# Mutating a minibinder against a bacterial acyl-CoA thioesterase

We start with a helical minibinder of 64 residues, set against a bacterial acyl-CoA thioesterase.

Target sequence: MTSEPSSKQRIEAGRITEVSLIEMVFPEQTNHYGTLFGGQALALMDKAAFIGASRYARRTVVTASSERVDFHVPVRQGQLVELETRIVATGRTSMTVEVDLYAEDLLTGDRQLGTRGRFVLVALDAHGKPTSVPPLQPPATPELEDAAPAP

Starting binder: SDERRAAGRRELEILRRVHPALARRLERLIASTDDREEVARFLRERFGFDDEDAETIVEGNMPQ

Modelled complex:
Amino acid sequence: MTSEPSSKQRIEAGRITEVSLIEMVFPEQTNHYGTLFGGQALALMDKAAFIGASRYARRTVVTASSERVDFHVPVRQGQLVELETRIVATGRTSMTVEVDLYAEDLLTGDRQLGTRGRFVLVALDAHGKPTSVPPLQPPATPELEDAAPAP
Amino acid sequence: SDERRAAGRRELEILRRVHPALARRLERLIASTDDREEVARFLRERFGFDDEDAETIVEGNMPQ
């Protein structure tokens, strides 16, 4: 019997820590220079964080706070927006979700980080009270799987 | 312009949904000062908005 030694295989099935969303920028989301309003970008990032945290915790979630969002490159009308999320930390009831928003030229595929932010979301129970979330666990199983399963 | 003022109001509405605690601090600041640059600076420093977005929000949500 051959064991599977990969540490990545120790991540529990169904625990999703990364999510990707793709959106198009439409004219009504842009200012008169044709660039995405900062509030519109923030709304997309909050949606992505909500989805990422919801799928991780499998609970109702609410945004408790966010860190300052760094706007690096303006996003223009007609570009694709790709939002990539990752759960980067957990507390007892909270999840810190890092959200990267990339602007991608639809025709060339050139892609730049437009905005990055971190959002803290809290899981709620059926009564609306904070409830526990699964902890992020490093996959660390140092193993002595001997070749001989000596019955 | 009326369009820019409307955009600024829509942006604040988004902030209330997405970042309610910080939006409440912003609204308290708006209520406490006539200094448009002070509010624009808060937006740039606490939300990370660029100059154009900050000015748009100020124009839509502060008196003349």

The binder's first helix lies along the target's Phe37, Gly39, Gln40, Leu42, Ala43 and Asp46. Just beyond it, binder His19 reaches target Ser65 and Ser66. From a later loop, binder Phe49 rests against target Gly38 and Phe71, while the fourth helix meets target Tyr33, Phe37 and Gly38.

Every structure and effect we discuss comes from prediction, and none is measured. Each candidate is made from the current lead, the best design so far, and compared with it. Mutations always name binder residues.

## Leu15Gln + Glu52Asp

Our first candidate ranks worse than the start. Leu15 only grazes target Leu42, and Glu52 lies against target Tyr33. One mutation adds polarity and the other shortens an acid, but the candidate cannot be placed reliably, so we have no new contacts to examine.

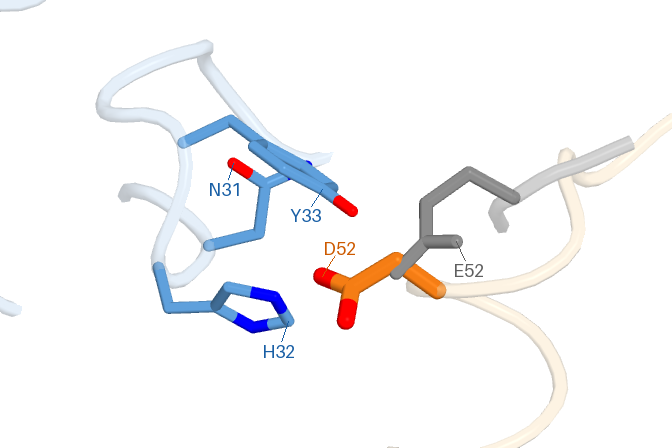
Glu52Asp near target Asn31, His32 and Tyr33, with the old side chain gray, the new one orange and the target's residues blue. Only one of the repeated predictions is pictured each time, with dashes for its possible hydrogen bonds; the discussion ignores those that don't recur across predictions.

## Arg46Trp + Phe49Tyr

This pair is computed to be unfavorable. Binder Arg46 has little contact with target Arg68, while Phe49 leans on target Gly38 and Phe71. Both replacements add bulk and may crowd the site, although the resulting pose is too uncertain to tell.

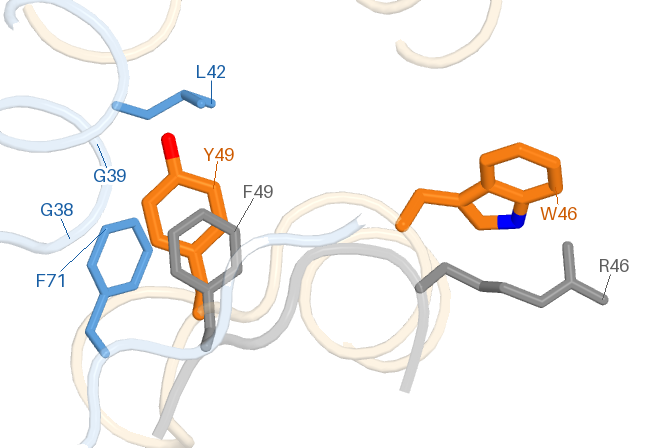
Arg46Trp + Phe49Tyr with target Gly38, Gly39, Leu42 and Phe71.

## Arg46Tyr + Phe49Ile

The calculation disfavors this candidate too. A ring replaces the arginine near target Arg68, and a branched aliphatic side chain replaces the ring beside target Phe71. No dependable pose emerges, and we cannot separate the two effects.

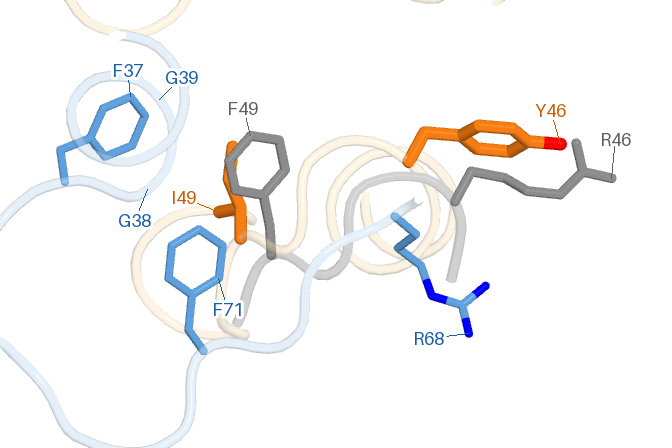
Arg46Tyr + Phe49Ile with target Phe37, Gly38, Gly39, Arg68 and Phe71.

## Glu11Tyr + Glu52Lys

These mutations are predicted to impair binding. Glu11 sits against target Phe37 and hydrogen-bonds to the backbone of target Gly39, a bond that a bulky tyrosine may struggle to keep. Lys52 also reverses a charge beside target Tyr33. The placement is uncertain, and the start remains the current lead.

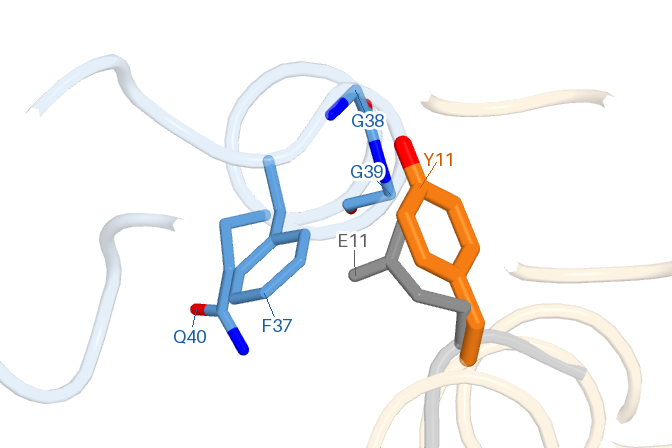
Glu11Tyr laid onto the earlier design's pose, with target Phe37, Gly38, Gly39 and Gln40.

## His19Gln

This single mutation ranks far better. His19 touches target Ser65 and Ser66 and hydrogen-bonds to the Ser66 backbone. Gln19 instead rests against target Leu42 and bonds to both Ser66 and the Glu67 backbone. A flexible amide probably fits this strand edge more easily than a rigid ring. The candidate becomes the current lead.

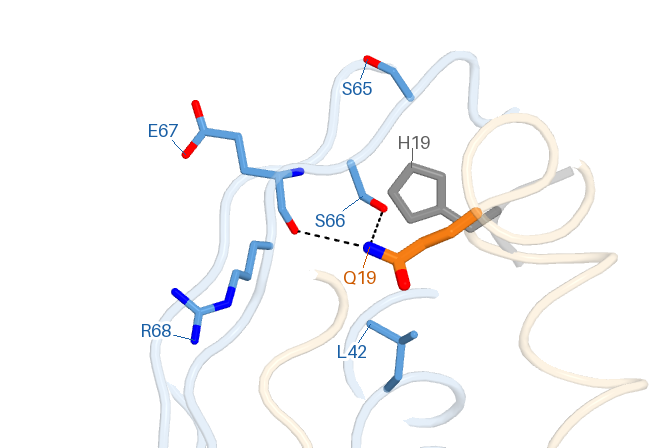
His19Gln with target Leu42, Ser65, Ser66, Glu67 and Arg68.

## Leu15Tyr + Phe49Ile

The calculation favors this pair. Where Leu15 only brushes target Leu42, Tyr15 lies against Leu42 and Gly39 and hydrogen-bonds to the Gly39 backbone. Ile49, meanwhile, keeps only faint contact with target Gly38 and Phe71. The new contacts suggest that tyrosine supplies the gain, though neither mutation is isolated here. We carry both forward.

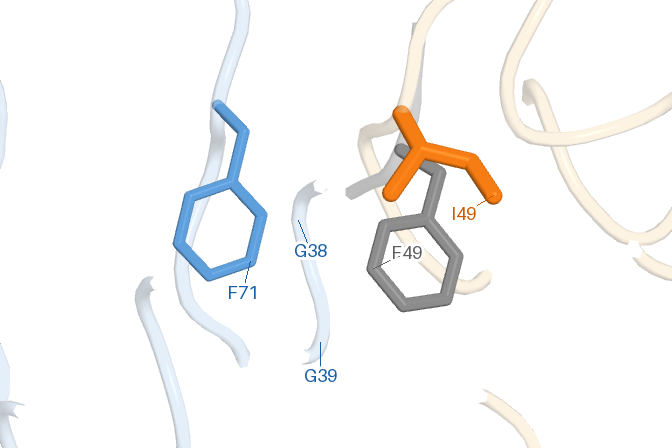
Phe49Ile with target Gly38, Gly39 and Phe71.

## Glu11Leu + Glu52Asp

This candidate ranks worse. Leu11 still touches target Phe37 and Gly39, but it cannot make the glutamate's hydrogen bonds to the backbone of Gly39 and Gln40. Asp52 gives up target His32 and bonds to target Asn31, while binder Asp53 loses its own bond to Asn31. Either loss of hydrogen bonding could explain the decline.

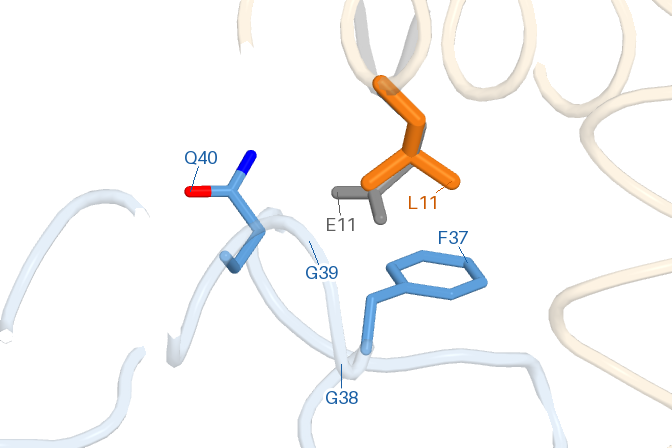
Glu11Leu with target Phe37, Gly38, Gly39 and Gln40.

## Glu11Ile + Glu52Asn

These mutations are computed to be strongly unfavorable. Isoleucine cannot accept Glu11's hydrogen bonds, and Asn52 removes length and charge beside target Asn31, His32 and Tyr33. The new pose is unreliable. Every replacement of Glu11 so far comes with a change at Glu52, so the blame stays unassigned.

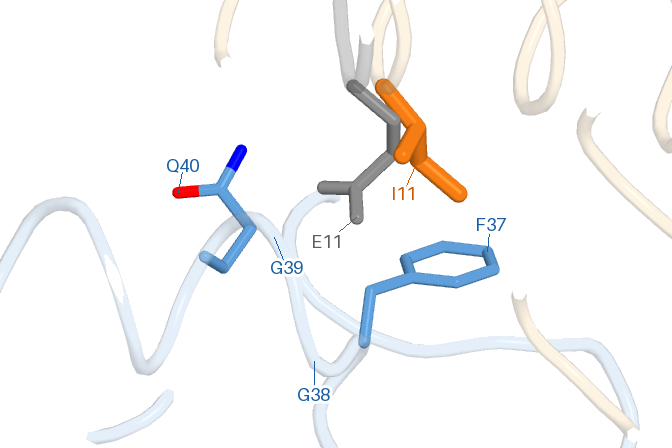
Glu11Ile with target Phe37, Gly38, Gly39 and Gln40.

## Glu45Gln + Thr56Lys

This pair ranks far worse. Glu45 bonds to target Arg68 through its backbone, which glutamine could also do, though without the complementary charge. Lys56 puts a long, charged side chain where compact threonine meets target Phe37. Both are plausible costs, but there is no trustworthy pose to check them against.

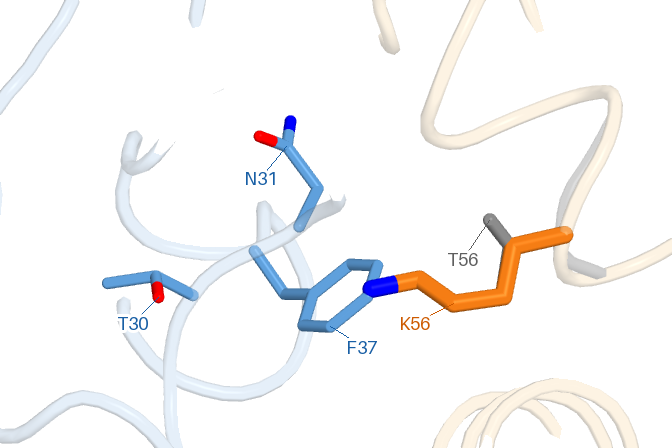
Thr56Lys laid onto the earlier design's pose, with target Thr30, Asn31 and Phe37.

## Val18Ile + Arg46Gly

Together these are predicted to improve binding. Ile18 keeps valine's contacts with target Leu42 and Asp46 and its backbone bond to target Ser66, while trading target Phe119 for Ala43. Gly46 hydrogen-bonds through its backbone to target Arg68, which the binder's arginine hardly reaches. Closer packing and relief of like-charge repulsion may both help. This is now the current lead.

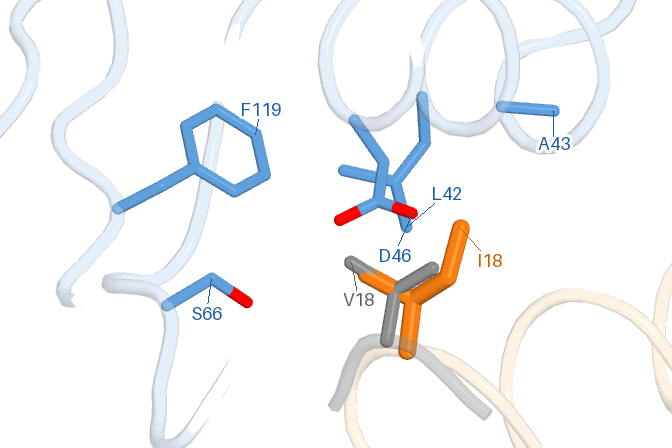
Val18Ile with target Leu42, Ala43, Asp46, Ser66 and Phe119.

## Gly48Ser

The calculation disfavors this mutation. Gly48 makes a backbone-to-backbone hydrogen bond with target Phe71. Ser48 bonds to target Arg68 and Asp70 instead, and binder Ile49 loses touch with Phe71. New hydrogen bonds, then, need not mean a gain: glycine probably allows a loop shape that serine disturbs.

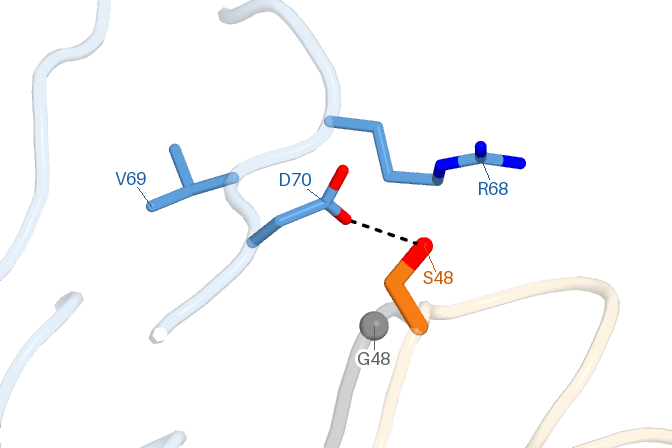
Gly48Ser with target Arg68, Val69 and Asp70.

## Ile18Val + Gln19His

Restoring these starting residues is predicted to impair binding greatly. Val18 lacks the contact with target Ala43, and His19 only skims target Leu42 and Ser66, without glutamine's bonds to Ser66 and Glu67. Farther away, binder Gly48 loses its bond to target Phe71, suggesting that the disturbance spreads across the interface.

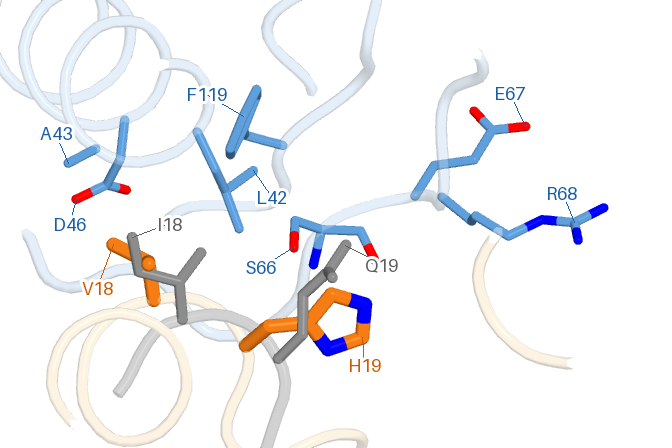
Ile18Val + Gln19His with target Leu42, Ala43, Asp46, Ser66, Glu67, Arg68 and Phe119.

## Arg10Gln + Asp53Asn

This candidate is strongly disfavored by the calculation. Position 10 exchanges a marginal contact with target Glu28 for one with target Gln40. Asn53 keeps target Asn31 and Phe37, but its hydrogen bond to the target backbone moves from Gly38 to Leu36, and binder Ile49 leaves target Phe71. Aspartate may suit the Gly38 backbone better, though losing Arg10 could also matter.

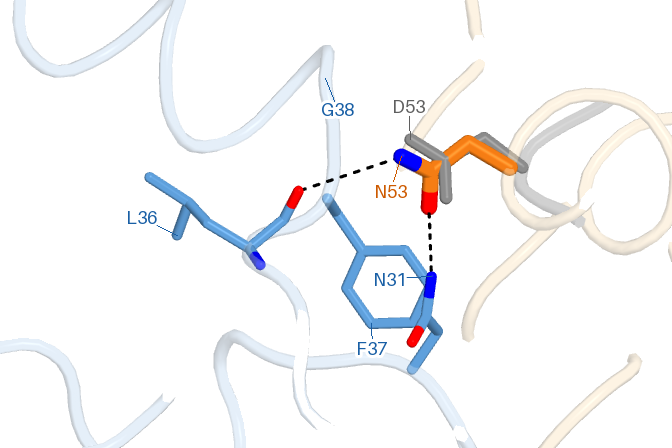
Asp53Asn with target Asn31, Leu36, Phe37 and Gly38.

## Arg25Glu + Gly46Asn

This pair is computed to be favorable. Arg25 has no consistent target contact, whereas Glu25 just reaches target Arg68, bringing an opposite charge nearby. Asn46 hydrogen-bonds to that same arginine, taking over from glycine's backbone bond. Both may suit Arg68, and the gain comes even though binder Ile49 loses target Phe71. We keep both in the current lead.

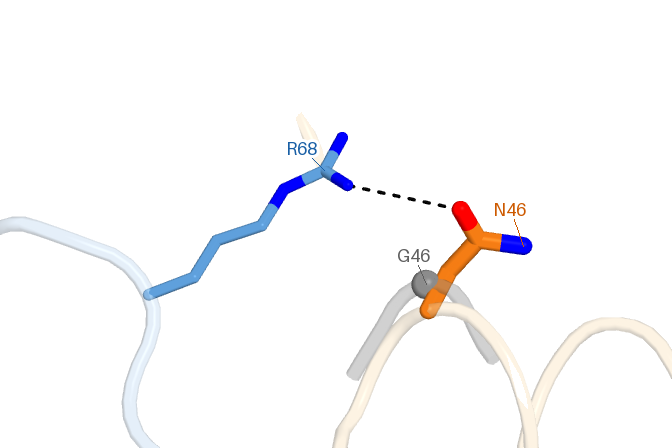
Gly46Asn with target Arg68.

## Arg10Tyr + Asn46Asp

These mutations rank far worse. Tyr10 removes a positive charge that lies loosely near target Glu28, and the binder's new Asp46 replaces the amide bonded to target Arg68. We might expect an acid to suit arginine, but the candidate cannot be positioned with confidence, and the contacts leave the result unexplained.

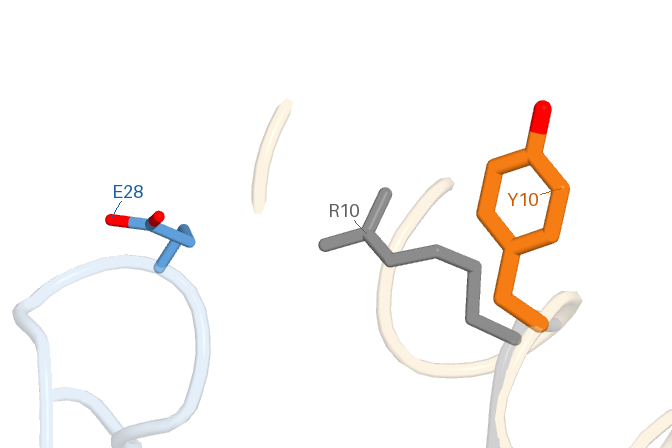
Arg10Tyr laid onto the earlier design's pose, with target Glu28.

## Gln19His + Asn46Gln

This combination is computed to be unfavorable. His19 touches target Glu67 but loses glutamine's bond to that backbone and its contact with target Leu42. Gln46, slightly longer than asparagine, scarcely meets target Arg68 and makes no hydrogen bond to it. Side-chain geometry seems to matter at both sites.

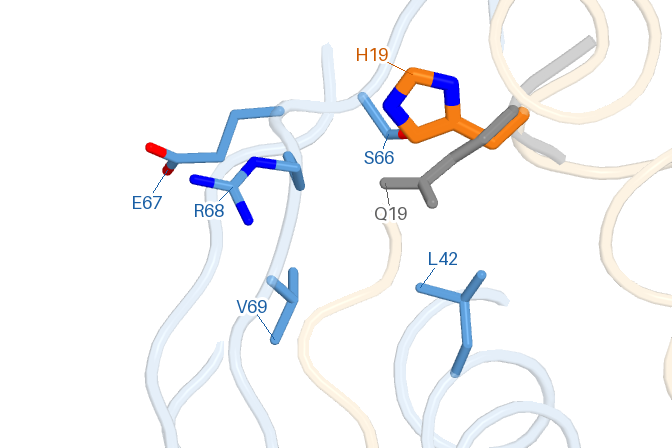
Gln19His with target Leu42, Ser66, Glu67, Arg68 and Val69.

## Tyr15His + Asn46Leu

The calculation strongly disfavors this pair. His15 keeps target Leu42 but loses target Gly39 and the hydrogen bond there, probably because it is shorter than tyrosine. Nonpolar Leu46 cannot replace the bond to target Arg68. Binder Ile18 gains contact with target Phe119, which evidently does not compensate.

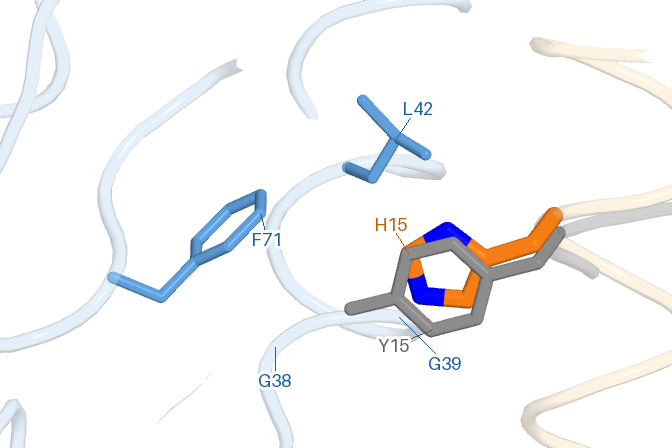
Tyr15His with target Gly38, Gly39, Leu42 and Phe71.

## Tyr15Gly

On its own, this mutation is predicted to impair binding severely. Glycine removes the side chain that covers target Gly39 and Leu42 and bonds to the Gly39 backbone, and the pose becomes uncertain. We can infer that this side chain matters, although glycine may also destabilize the helix.

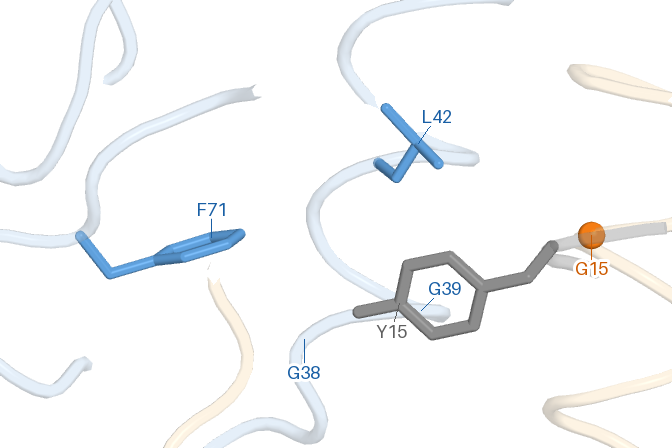
Tyr15Gly with target Gly38, Gly39, Leu42 and Phe71.

## What this target wants from a binder

The best design overall carries Leu15Tyr + Val18Ile + His19Gln + Arg25Glu + Arg46Asn + Phe49Ile. It ranks far better than the start, and its interface is predicted with confidence.

Final binder: SDERRAAGRRELEIYRRIQPALARELERLIASTDDREEVARFLRENFGIDDEDAETIVEGNMPQ

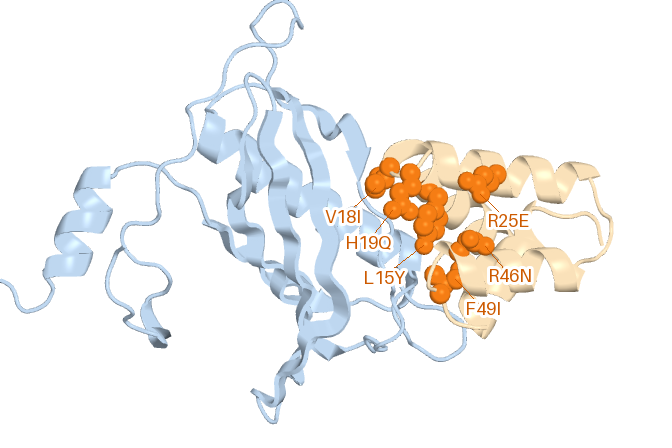
The whole final complex, with the target pale blue, the binder pale orange and the side chains that differ from the start as orange spheres.

The predictions favor a first helix that combines packing with hydrogen bonds to the target's backbone. Binder Glu11 accepts bonds from target Gly39 and Gln40, and Tyr15 offers a ring to target Leu42 and a polar tip to Gly39. Nonpolar Ile14 and Ile18 cover the patch around target Ala43, while binder Arg17 forms a salt bridge with target Asp46.

Along the target's strand edge, they favor a flexible amide at binder position 19 for target Glu67, a short amide at 46 for target Arg68, and glycine at 48 for the backbone of target Phe71. On the fourth helix, the retained Glu52, Asp53 and compact Thr56 meet target Asn31, Tyr33, Phe37 and Gly38.

The clearest things to avoid, according to single mutations, are histidine at 19, glycine at 15 and serine at 48. With evidence only from pairs, the predictions also caution against replacing Arg10, Glu11, Glu52 or Asp53, against lysine at 56, and against large or nonpolar side chains at 46.